# Minibinder substitutions against a MarR family regulator

The target was a DNA-binding MarR family transcriptional regulator from Hyphomicrobiales, or possibly one domain of it.

Target sequence: MENSDKPTLPFQSKAEWPFYWITRVSARYTFEMDRLLKQQGLDVSRWRVLSSLREHGNLSVSEIAEFCILKLNTTTKIVQRMAAEGLVKTRVSPSDARVTEVSLTEAGAEAGLKAAKTASRVFERTFTDISEDDLRRVNQVLEEIFERLA

Starting binder: GLTRREELALELDGMEKANEAFGDAKDAKIDYMKENGEDTSAAEKYFEEIQKEMDDAYDKVFDEYKKAQ

Predicted complex (target, then binder):
């Protein structure tokens, strides 16, 4: 009885609830990208590391963890593997010996570019006939929601 | 069949995911304790010991991975 007295949302079904679609889109995108990246010897986590370094240049391990939304300890392990695979270089920061700086190798830059082309192909396929105005509006709404959930 | 390097890579992949999940569970438990006014120092030490064991296990597999062809 008490629950029937609460205001209801204008939504008739959960499919009208934005978080329903946000969750499903994110999961399907991640699955598809991971599948395609595995063919290149990568995965989504390594792609995010490469992308962050391509965009920002040199980053600390902690900055990479922040951009990739991963625990620092996990990021350290991933970066160590990528270094062993020749995709990144690490060094102790000259200004702070407690900081490990990470940068792309030539091979890492090539892997990052190949992954970016794969991501672009998925984007083009997914957003066919979706206007730039719609894309801009979606990004605005999602960013606002992201910040309100902080 | 998988090569030795591929088998080790799959094992490291799984350990990385487990490490992330452990971190999430630890943070959730510590946050719950703080919200209820509980002292967290013993739990934090226990989680640190588990983290060290997980790190040691990862490093052992990673050393083999680096040597594998």
């Amino acid at each position: 009885m008490e629950n029937s007295d609460k205001p209801t949302l204008p939504f008739q079904s959960k499919a009208e609830w934005p978080f329903y679609w946000i969750t499903r889109v994110s999961a399907r995108y991640t699955f598809e990208m991971d599948r395609l990246l595995k063919q290149q010897g990568l995965d989504v986590s390594r792609w995010r590391v490469l992308s962050s370094l391509r965009e920002h240049g040199n980053l600390s391990v902690s900055e990479i963890a922040e951009f990739c939304i991963l625990k620092l300890n996990t990021t350290t392990k991933i970066v160590q593997r990528m270094a062993a695979e020749g995709l990144v270089k690490t060094r102790v920061s000259p200004s702070d010996a407690r900081v490990t700086e990470v940068s792309l190798t030539e091979a890492g830059a090539e892997a990052g570019l190949k992954a970016a082309k794969t991501a672009s192909r998925v984007f083009e396929r997914t957003f066919t006939d979706i206007s730039e105005d719609d894309l801009r509006r979606v990004n605005q709404v999602l960013e606002e929601i992201f910040e309100r959930l902080a | 069949g998988l090569t030795r390097r591929e088998e080790l890579a799959l094992e490291l992949d799984g350990m990385e995911k487990a490490n992330e999940a452990f971190g999430d569970a630890k943070d959730a438990k510590i946050d719950y304790m703080k919200e209820n006014g509980e002292d967290t120092s013993a739990a934090e030490k226990y989680f640190e010991e588990i983290q060290k064991e997980m790190d040691d296990a990862y490093d052992k597999v990673f050393d083999e991975y680096k040597k594998a062809q």

All structures and binding outcomes here are predictions from modeled interfaces, not measurements.

## Helix 1 and the target's Arg81 and Lys71

Round 1 combined Asp13→Gly and Glu16→Lys in the starting binder, and the complex was predicted to be far less stable. Both helix 1 acids had formed salt bridges with the target's Arg81, and Glu16 also reached target Arg46 and Ile78. The variant could not be placed reliably. Removing one acid and reversing the other's charge probably suited this basic patch poorly, and the starting binder remained the current lead.

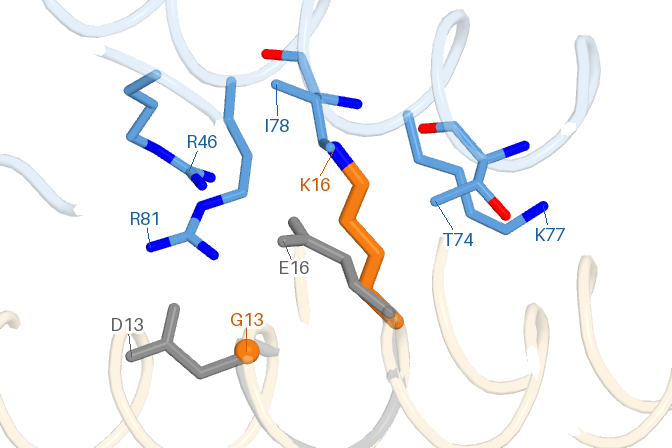
Glu16→Lys and Asp13→Gly laid onto the earlier pose near target Arg46, Ile78 and Arg81, with old side chains gray, new ones orange and target residues blue. Throughout, dashed lines are the polar contacts of just the one model drawn; the discussion ignores those that don't recur across predictions.

Round 2 tried Ala21→Lys, and the predicted interaction benefited. Neither residue at this helix 1 position touched the target consistently. The binder's Glu20 gained contact with target Thr74, but the contacts offered no clear explanation. This variant became the current lead.

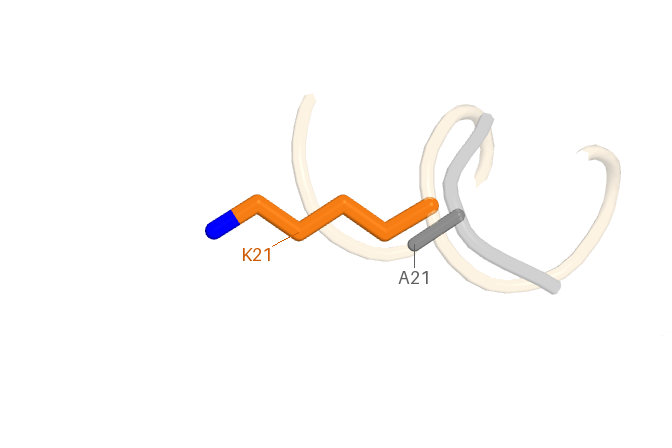
Ala21→Lys, with no target residue close enough to be drawn.

In round 3, Glu20→Lys severely impaired predicted binding and was discarded. Glu20 had rested against the target's Leu70 and Lys71, both in a loop, and hydrogen-bonded to the Lys71 backbone and to Thr74. No dependable pose emerged with lysine, whose positive charge was probably unwelcome beside target Lys71.

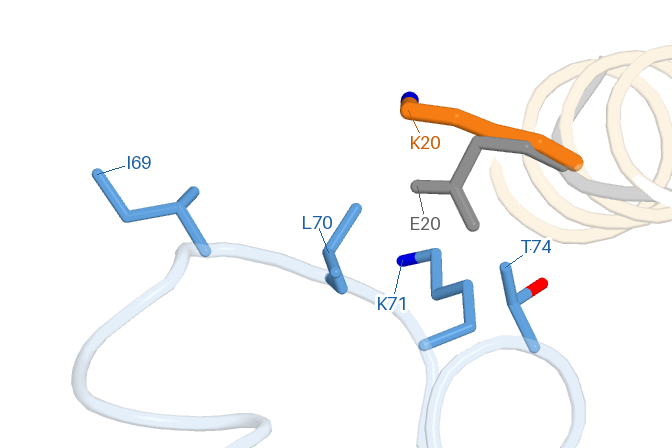
Glu20→Lys beside target Leu70, Lys71 and Thr74.

Following Asn19→Asp and Glu20→Asn in round 4, the binder was expected to bind more tightly. Asp19 kept the hydrogen bonds to target Asn73 and Thr74, adding one to the Thr74 backbone and a salt bridge with target Lys77. Asn20 preserved the glutamate's contacts and also bonded to Thr74 through its own backbone. On helix 2, Asp55 replaced Gln51 as a partner of target Asn73. The shorter residue at 20 may have let helix 1 sit closer, though this round could not separate the substitutions. Both entered the current lead.

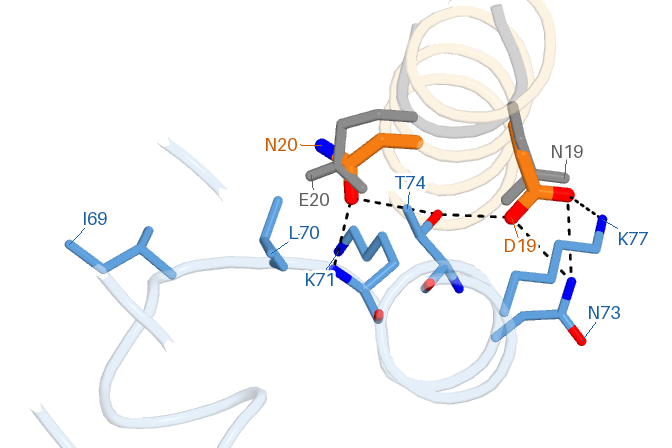
Glu20→Asn and Asn19→Asp near target Leu70, Lys71, Asn73, Thr74 and Lys77.

## Both helices along the target's Lys71–Glu85 stretch

After Asp55→Gln and Phe62→Asp in round 5, the modeled complex was much less stable. On helix 2, Asp55 had engaged target Asn73 and Lys77, while Phe62 lay across target Gln80, Arg81 and Ala84. The variant had no credible placement and was dropped. Losing the salt bridge or trading a broad nonpolar ring for a small acid could each have been responsible.

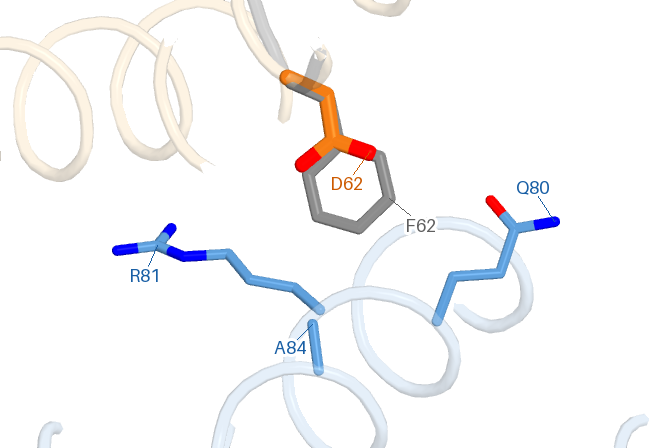
Phe62→Asp laid onto the earlier pose near target Gln80, Arg81 and Ala84.

Round 6 paired Asp13→Lys with Asp19→Ser, and the predicted interaction suffered badly. Lys13 lost the salt bridge to target Arg81 and only grazed the surface, despite having an opposite charge to the nearby target Asp43. Ser19 merely brushed target Asn73 and Thr74, apparently too short to maintain the hydrogen bonds. Neither substitution was kept.

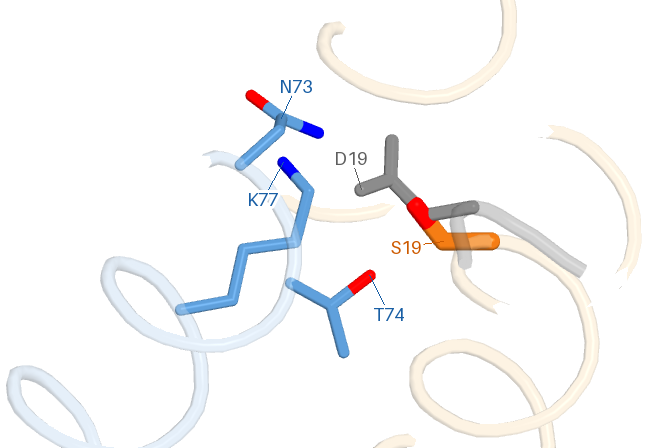
Asp19→Ser near target Asn73, Thr74 and Lys77.

Introduced together in round 7, Gly23→Asn and Asp24→Gln had little effect on predicted binding. Asn23 reached target Lys71, which glycine had hardly met, while Gln24 stayed against that lysine without the former salt bridge. Either these helix 1 changes offset each other or neither mattered much. The current lead stood.

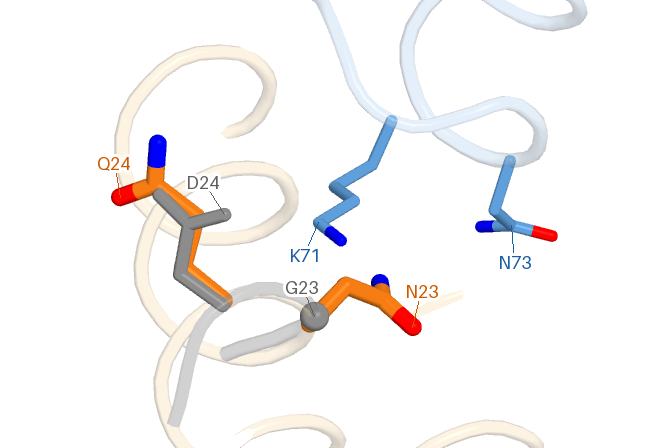
Asp24→Gln and Gly23→Asn near target Lys71 and Asn73.

With Asp13→Glu and Tyr58→Val in round 8, the binder was expected to bind far less tightly. Its position became uncertain, leaving no new contacts to interpret. Glu13 retained the charge that had paired with target Arg81, though its length may have worsened repulsion from target Asp43. Valine removed the helix 2 ring that had leaned on target Lys77, and it also favors helices poorly. The pair was rejected.

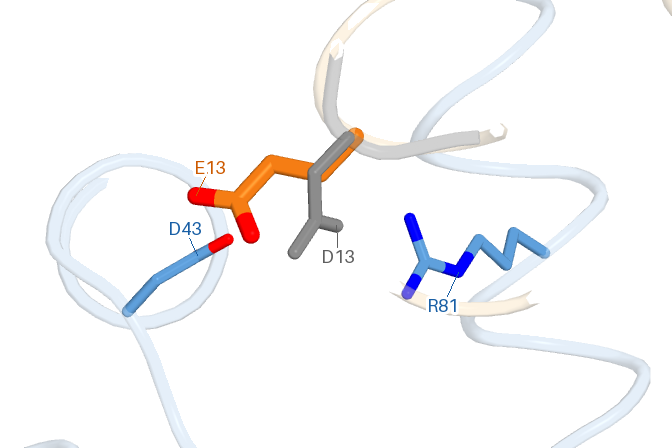
Asp13→Glu laid onto the earlier pose near target Asp43 and Arg81.

Round 9 made Asp55→Val and Tyr58→Arg, giving a much less stable predicted complex that was not pursued. Both original residues had contacted target Lys77, one by charge and the other with its ring. No reliable pose was found, plausibly because that lysine lost an acidic partner and gained a positive neighbor.

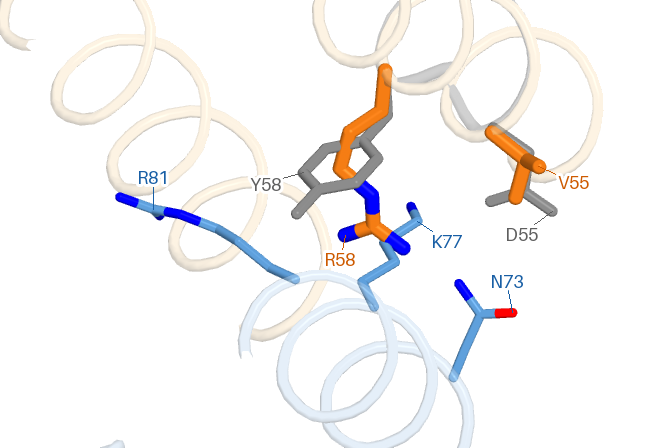
Asp55→Val and Tyr58→Arg laid onto the earlier pose near target Asn73, Lys77 and Arg81.

The predicted interaction benefited from Glu11→Lys and Tyr65→Trp in round 10. Position 11, on helix 1, had no lasting target contact before or after. Near the end of helix 2, Trp65 gave up the tyrosine's hydrogen bond to target Glu85 but covered both Glu85 and Ala84. The larger ring may have buried more surface, although a contribution from Lys11 could not be excluded. Both were carried into the current lead.

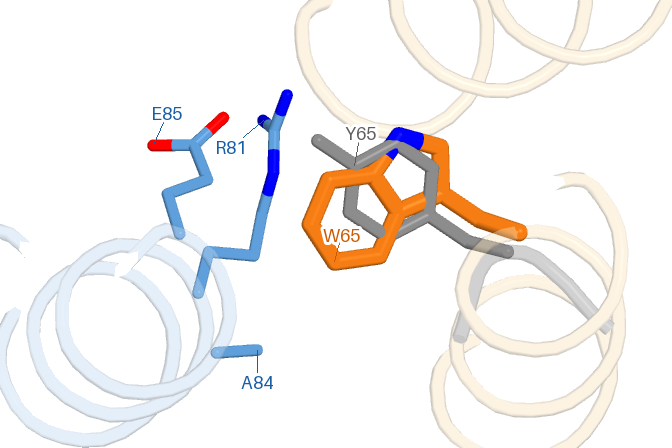
Tyr65→Trp near target Arg81, Ala84 and Glu85.

## Around the target's Lys77 and Ile78

In round 11, Glu16→Ile impaired predicted binding and was set aside. Isoleucine kept the contact with target Ile78 but lost both the packing and the salt bridge with target Arg81. A nonpolar side chain seemed able to do only part of the glutamate's job.

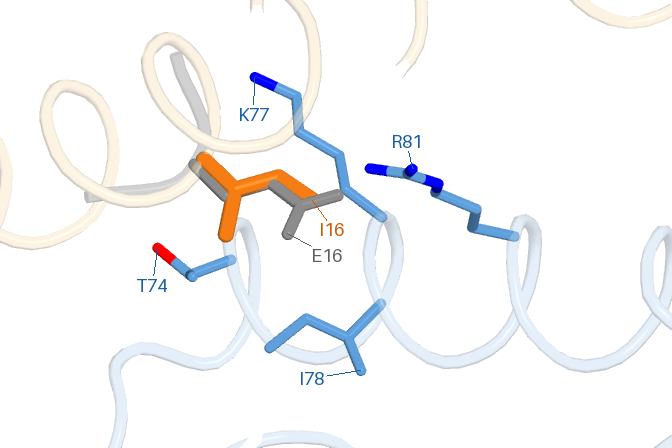
Glu16→Ile near target Thr74, Lys77, Ile78 and Arg81.

Following Gln51→Arg and Asp55→Ala in round 12, the binder was expected to hold the target far less tightly. Arg51 lay against target Asn73, but Ala55 could neither hydrogen-bond to that residue nor pair with target Lys77. The binder's Asp19 also lost its bond to Asn73. The polar network joining both helices to the target appeared to have weakened, and the current lead was retained.

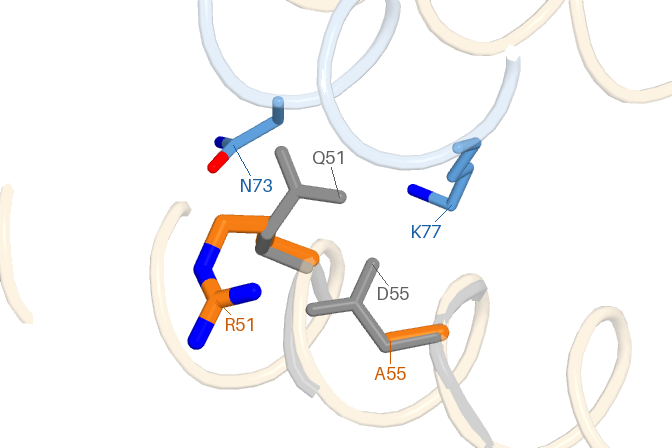
Asp55→Ala and Gln51→Arg near target Asn73 and Lys77.

After Glu16→Asn alone in round 13, the modeled complex was far less stable, and the variant was discarded. It yielded no trustworthy pose. Asparagine lacked the charge for target Arg81 and, unlike isoleucine, offered little nonpolar surface to target Ile78, which may explain the larger drop.

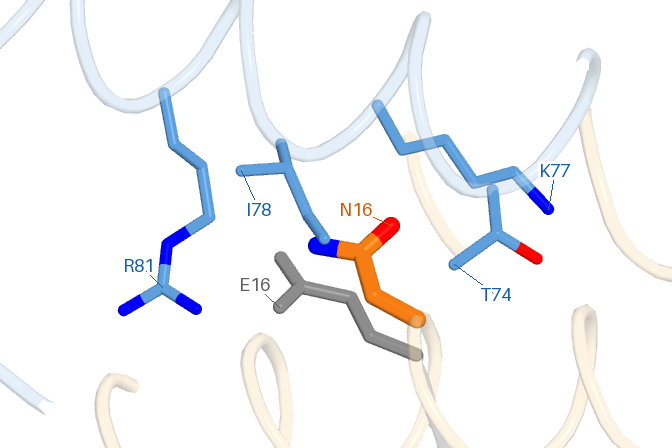
Glu16→Asn laid onto the earlier pose near target Thr74, Lys77, Ile78 and Arg81.

Round 14 tested Tyr58→Trp, and the predicted interaction was essentially unaffected. Tryptophan stayed on target Lys77 and extended to target Gln80 and Arg81. The site evidently had room for a larger ring, but the extra contact brought no clear gain, so Tyr58 stayed.

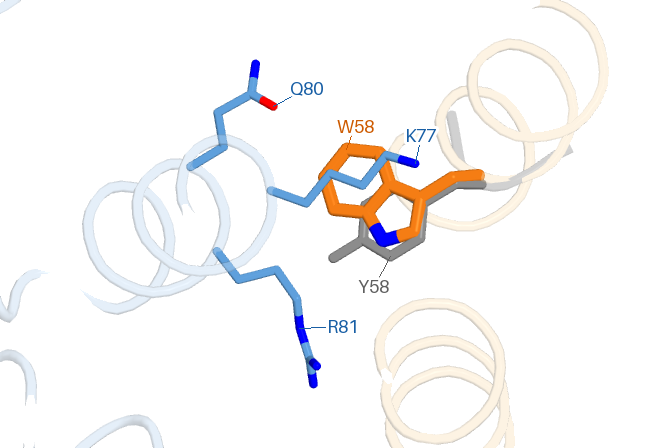
Tyr58→Trp near target Lys77, Gln80 and Arg81.

In round 15, Glu16→Ala with Met54→Phe impaired predicted binding. Ala16 lost target Ile78 and Arg81 and only skimmed target Thr74. On helix 2, Phe54 settled against target Lys77, which methionine had scarcely reached. That contact, or alanine's preference for helices, may have softened the loss relative to Asn16. Neither substitution was adopted.

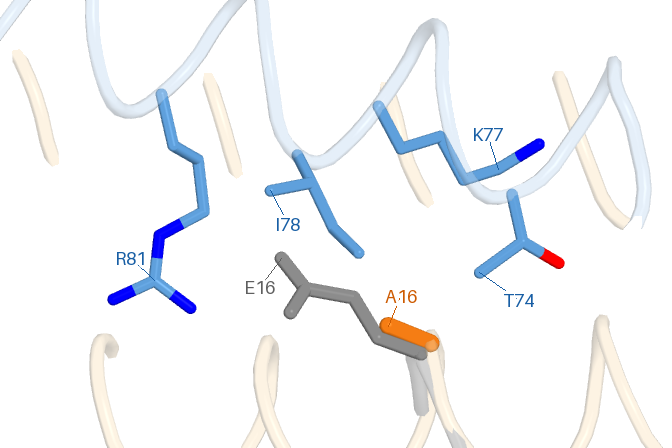
Glu16→Ala near target Thr74, Lys77, Ile78 and Arg81.

## The polar patch at the target's Lys71, Asn73 and Thr74

With Asp27→Tyr and Tyr58→Phe in round 16, the binder was expected to bind less tightly. Tyr27, on helix 1, replaced a salt bridge to target Lys71 with simple packing, while Phe58 touched target Lys77 and Arg81. Elsewhere, the binder's Asp19 lost its bond to target Asn73, and its Lys66 left target Ala84. These shifts suggested a changed fit, attributable to either substitution, and the current lead stayed.

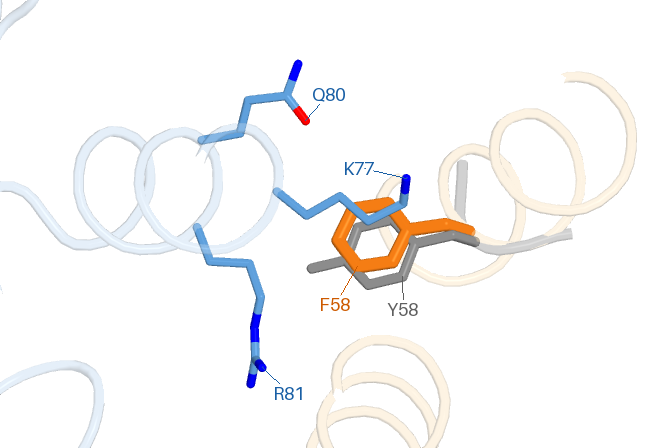
Tyr58→Phe near target Lys77, Gln80 and Arg81.

Round 17 restored the starting residue with Asp19→Asn, and the predicted complex was about equally stable. Asn19 still hydrogen-bonded to target Asn73 and Thr74, but lost the bond to the Thr74 backbone and the salt bridge with target Lys77. The binder's Gln51 took over the Asn73 bond from Asp55. Charge at 19 therefore seemed optional, pointing to Asn20 as the likelier source of the round 4 gain. The current lead kept Asp19.

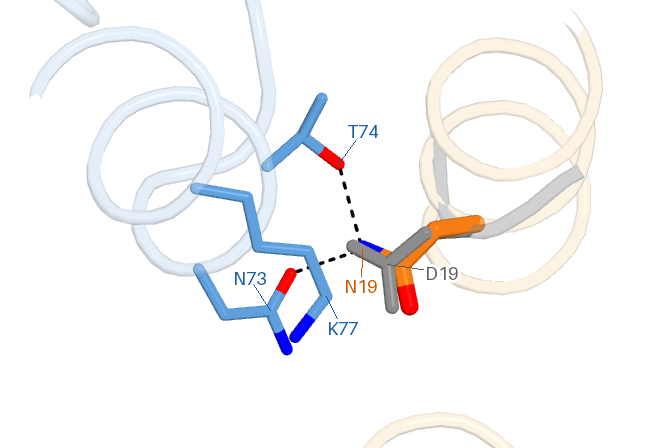
Asp19→Asn near target Asn73, Thr74 and Lys77.

The predicted interaction suffered heavily under Glu16→Asp and Asp19→Tyr in round 18, and both were dropped. The variant could not be positioned with confidence. Aspartate kept the charge at 16 but may have been too short to span target Ile78 and Arg81, while tyrosine may have crowded the pocket at target Asn73 and Thr74.

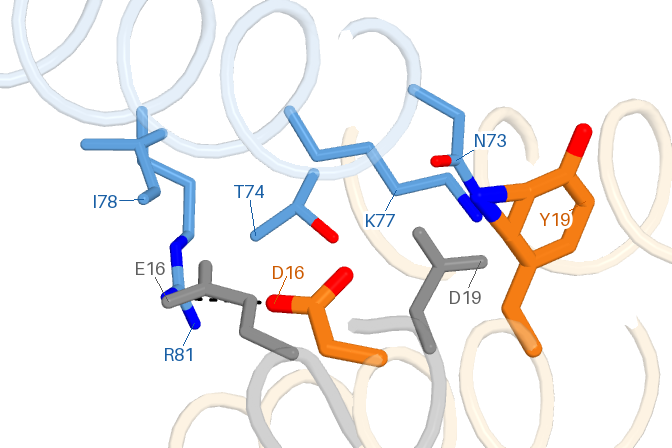
Asp19→Tyr and Glu16→Asp laid onto the earlier pose near target Asn73, Thr74, Lys77, Ile78 and Arg81.

In round 19, Asp27→Ser and Asp63→Asn made no appreciable difference to predicted binding. Ser27 exchanged the salt bridge with target Lys71 for a hydrogen bond, and position 63 on helix 2 remained without a steady contact. The binder's Glu16 gained a salt bridge with target Arg46, while Asn20 lost a hydrogen bond to target Thr74. A small polar residue appeared adequate at 27, but the current lead was unchanged.

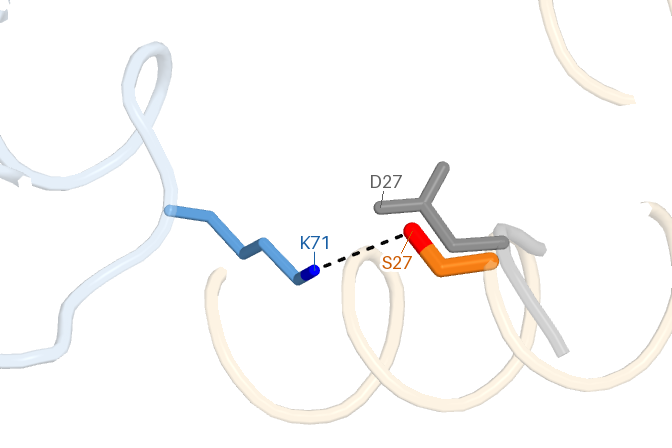
Asp27→Ser beside target Lys71.

## The whole interface

The best design came from round 10 and carried Glu11→Lys, Asn19→Asp, Glu20→Asn, Ala21→Lys and Tyr65→Trp. It had a confidently modeled interface and was predicted to bind far better than the starting binder.

Final binder: GLTRREELALKLDGMEKADNKFGDAKDAKIDYMKENGEDTSAAEKYFEEIQKEMDDAYDKVFDEWKKAQ

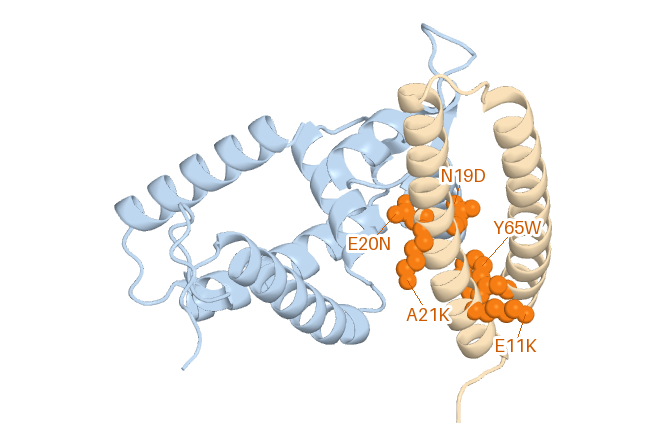
The final complex, with the target pale blue, the binder pale orange and side chains that differ from the start as orange spheres.

The predictions favored a binder that met the target's Lys71, Lys77 and Arg81 with acidic and polar side chains. On helix 1, Glu16 had the clearest support, combining charge for target Arg81 with the length to reach target Ile78. Asp or Asn at 19 and Asn at 20 suited the hydrogen-bonding patch at target Asn73 and Thr74. The acids at 24 and 27 looked less essential, since variants with Gln24 or Ser27 held level.

On helix 2, the predictions favored aromatic rings along the target's helix: Tyr or Trp at 58 against Lys77, Phe62 across Gln80, Arg81 and Ala84, and Trp65 over Ala84 and Glu85. Every variant lacking the binder's Asp13 or Asp55 fared far worse, but those positions, like 62 and 65, were only changed alongside another.

The predictions argued against shortening or neutralizing the binder's Glu16, removing its rings at 58 or 62, and placing positive charges opposite the target's basic residues. Added lysines appeared in improved designs only at 11 and 21, where they made no steady contact with the target.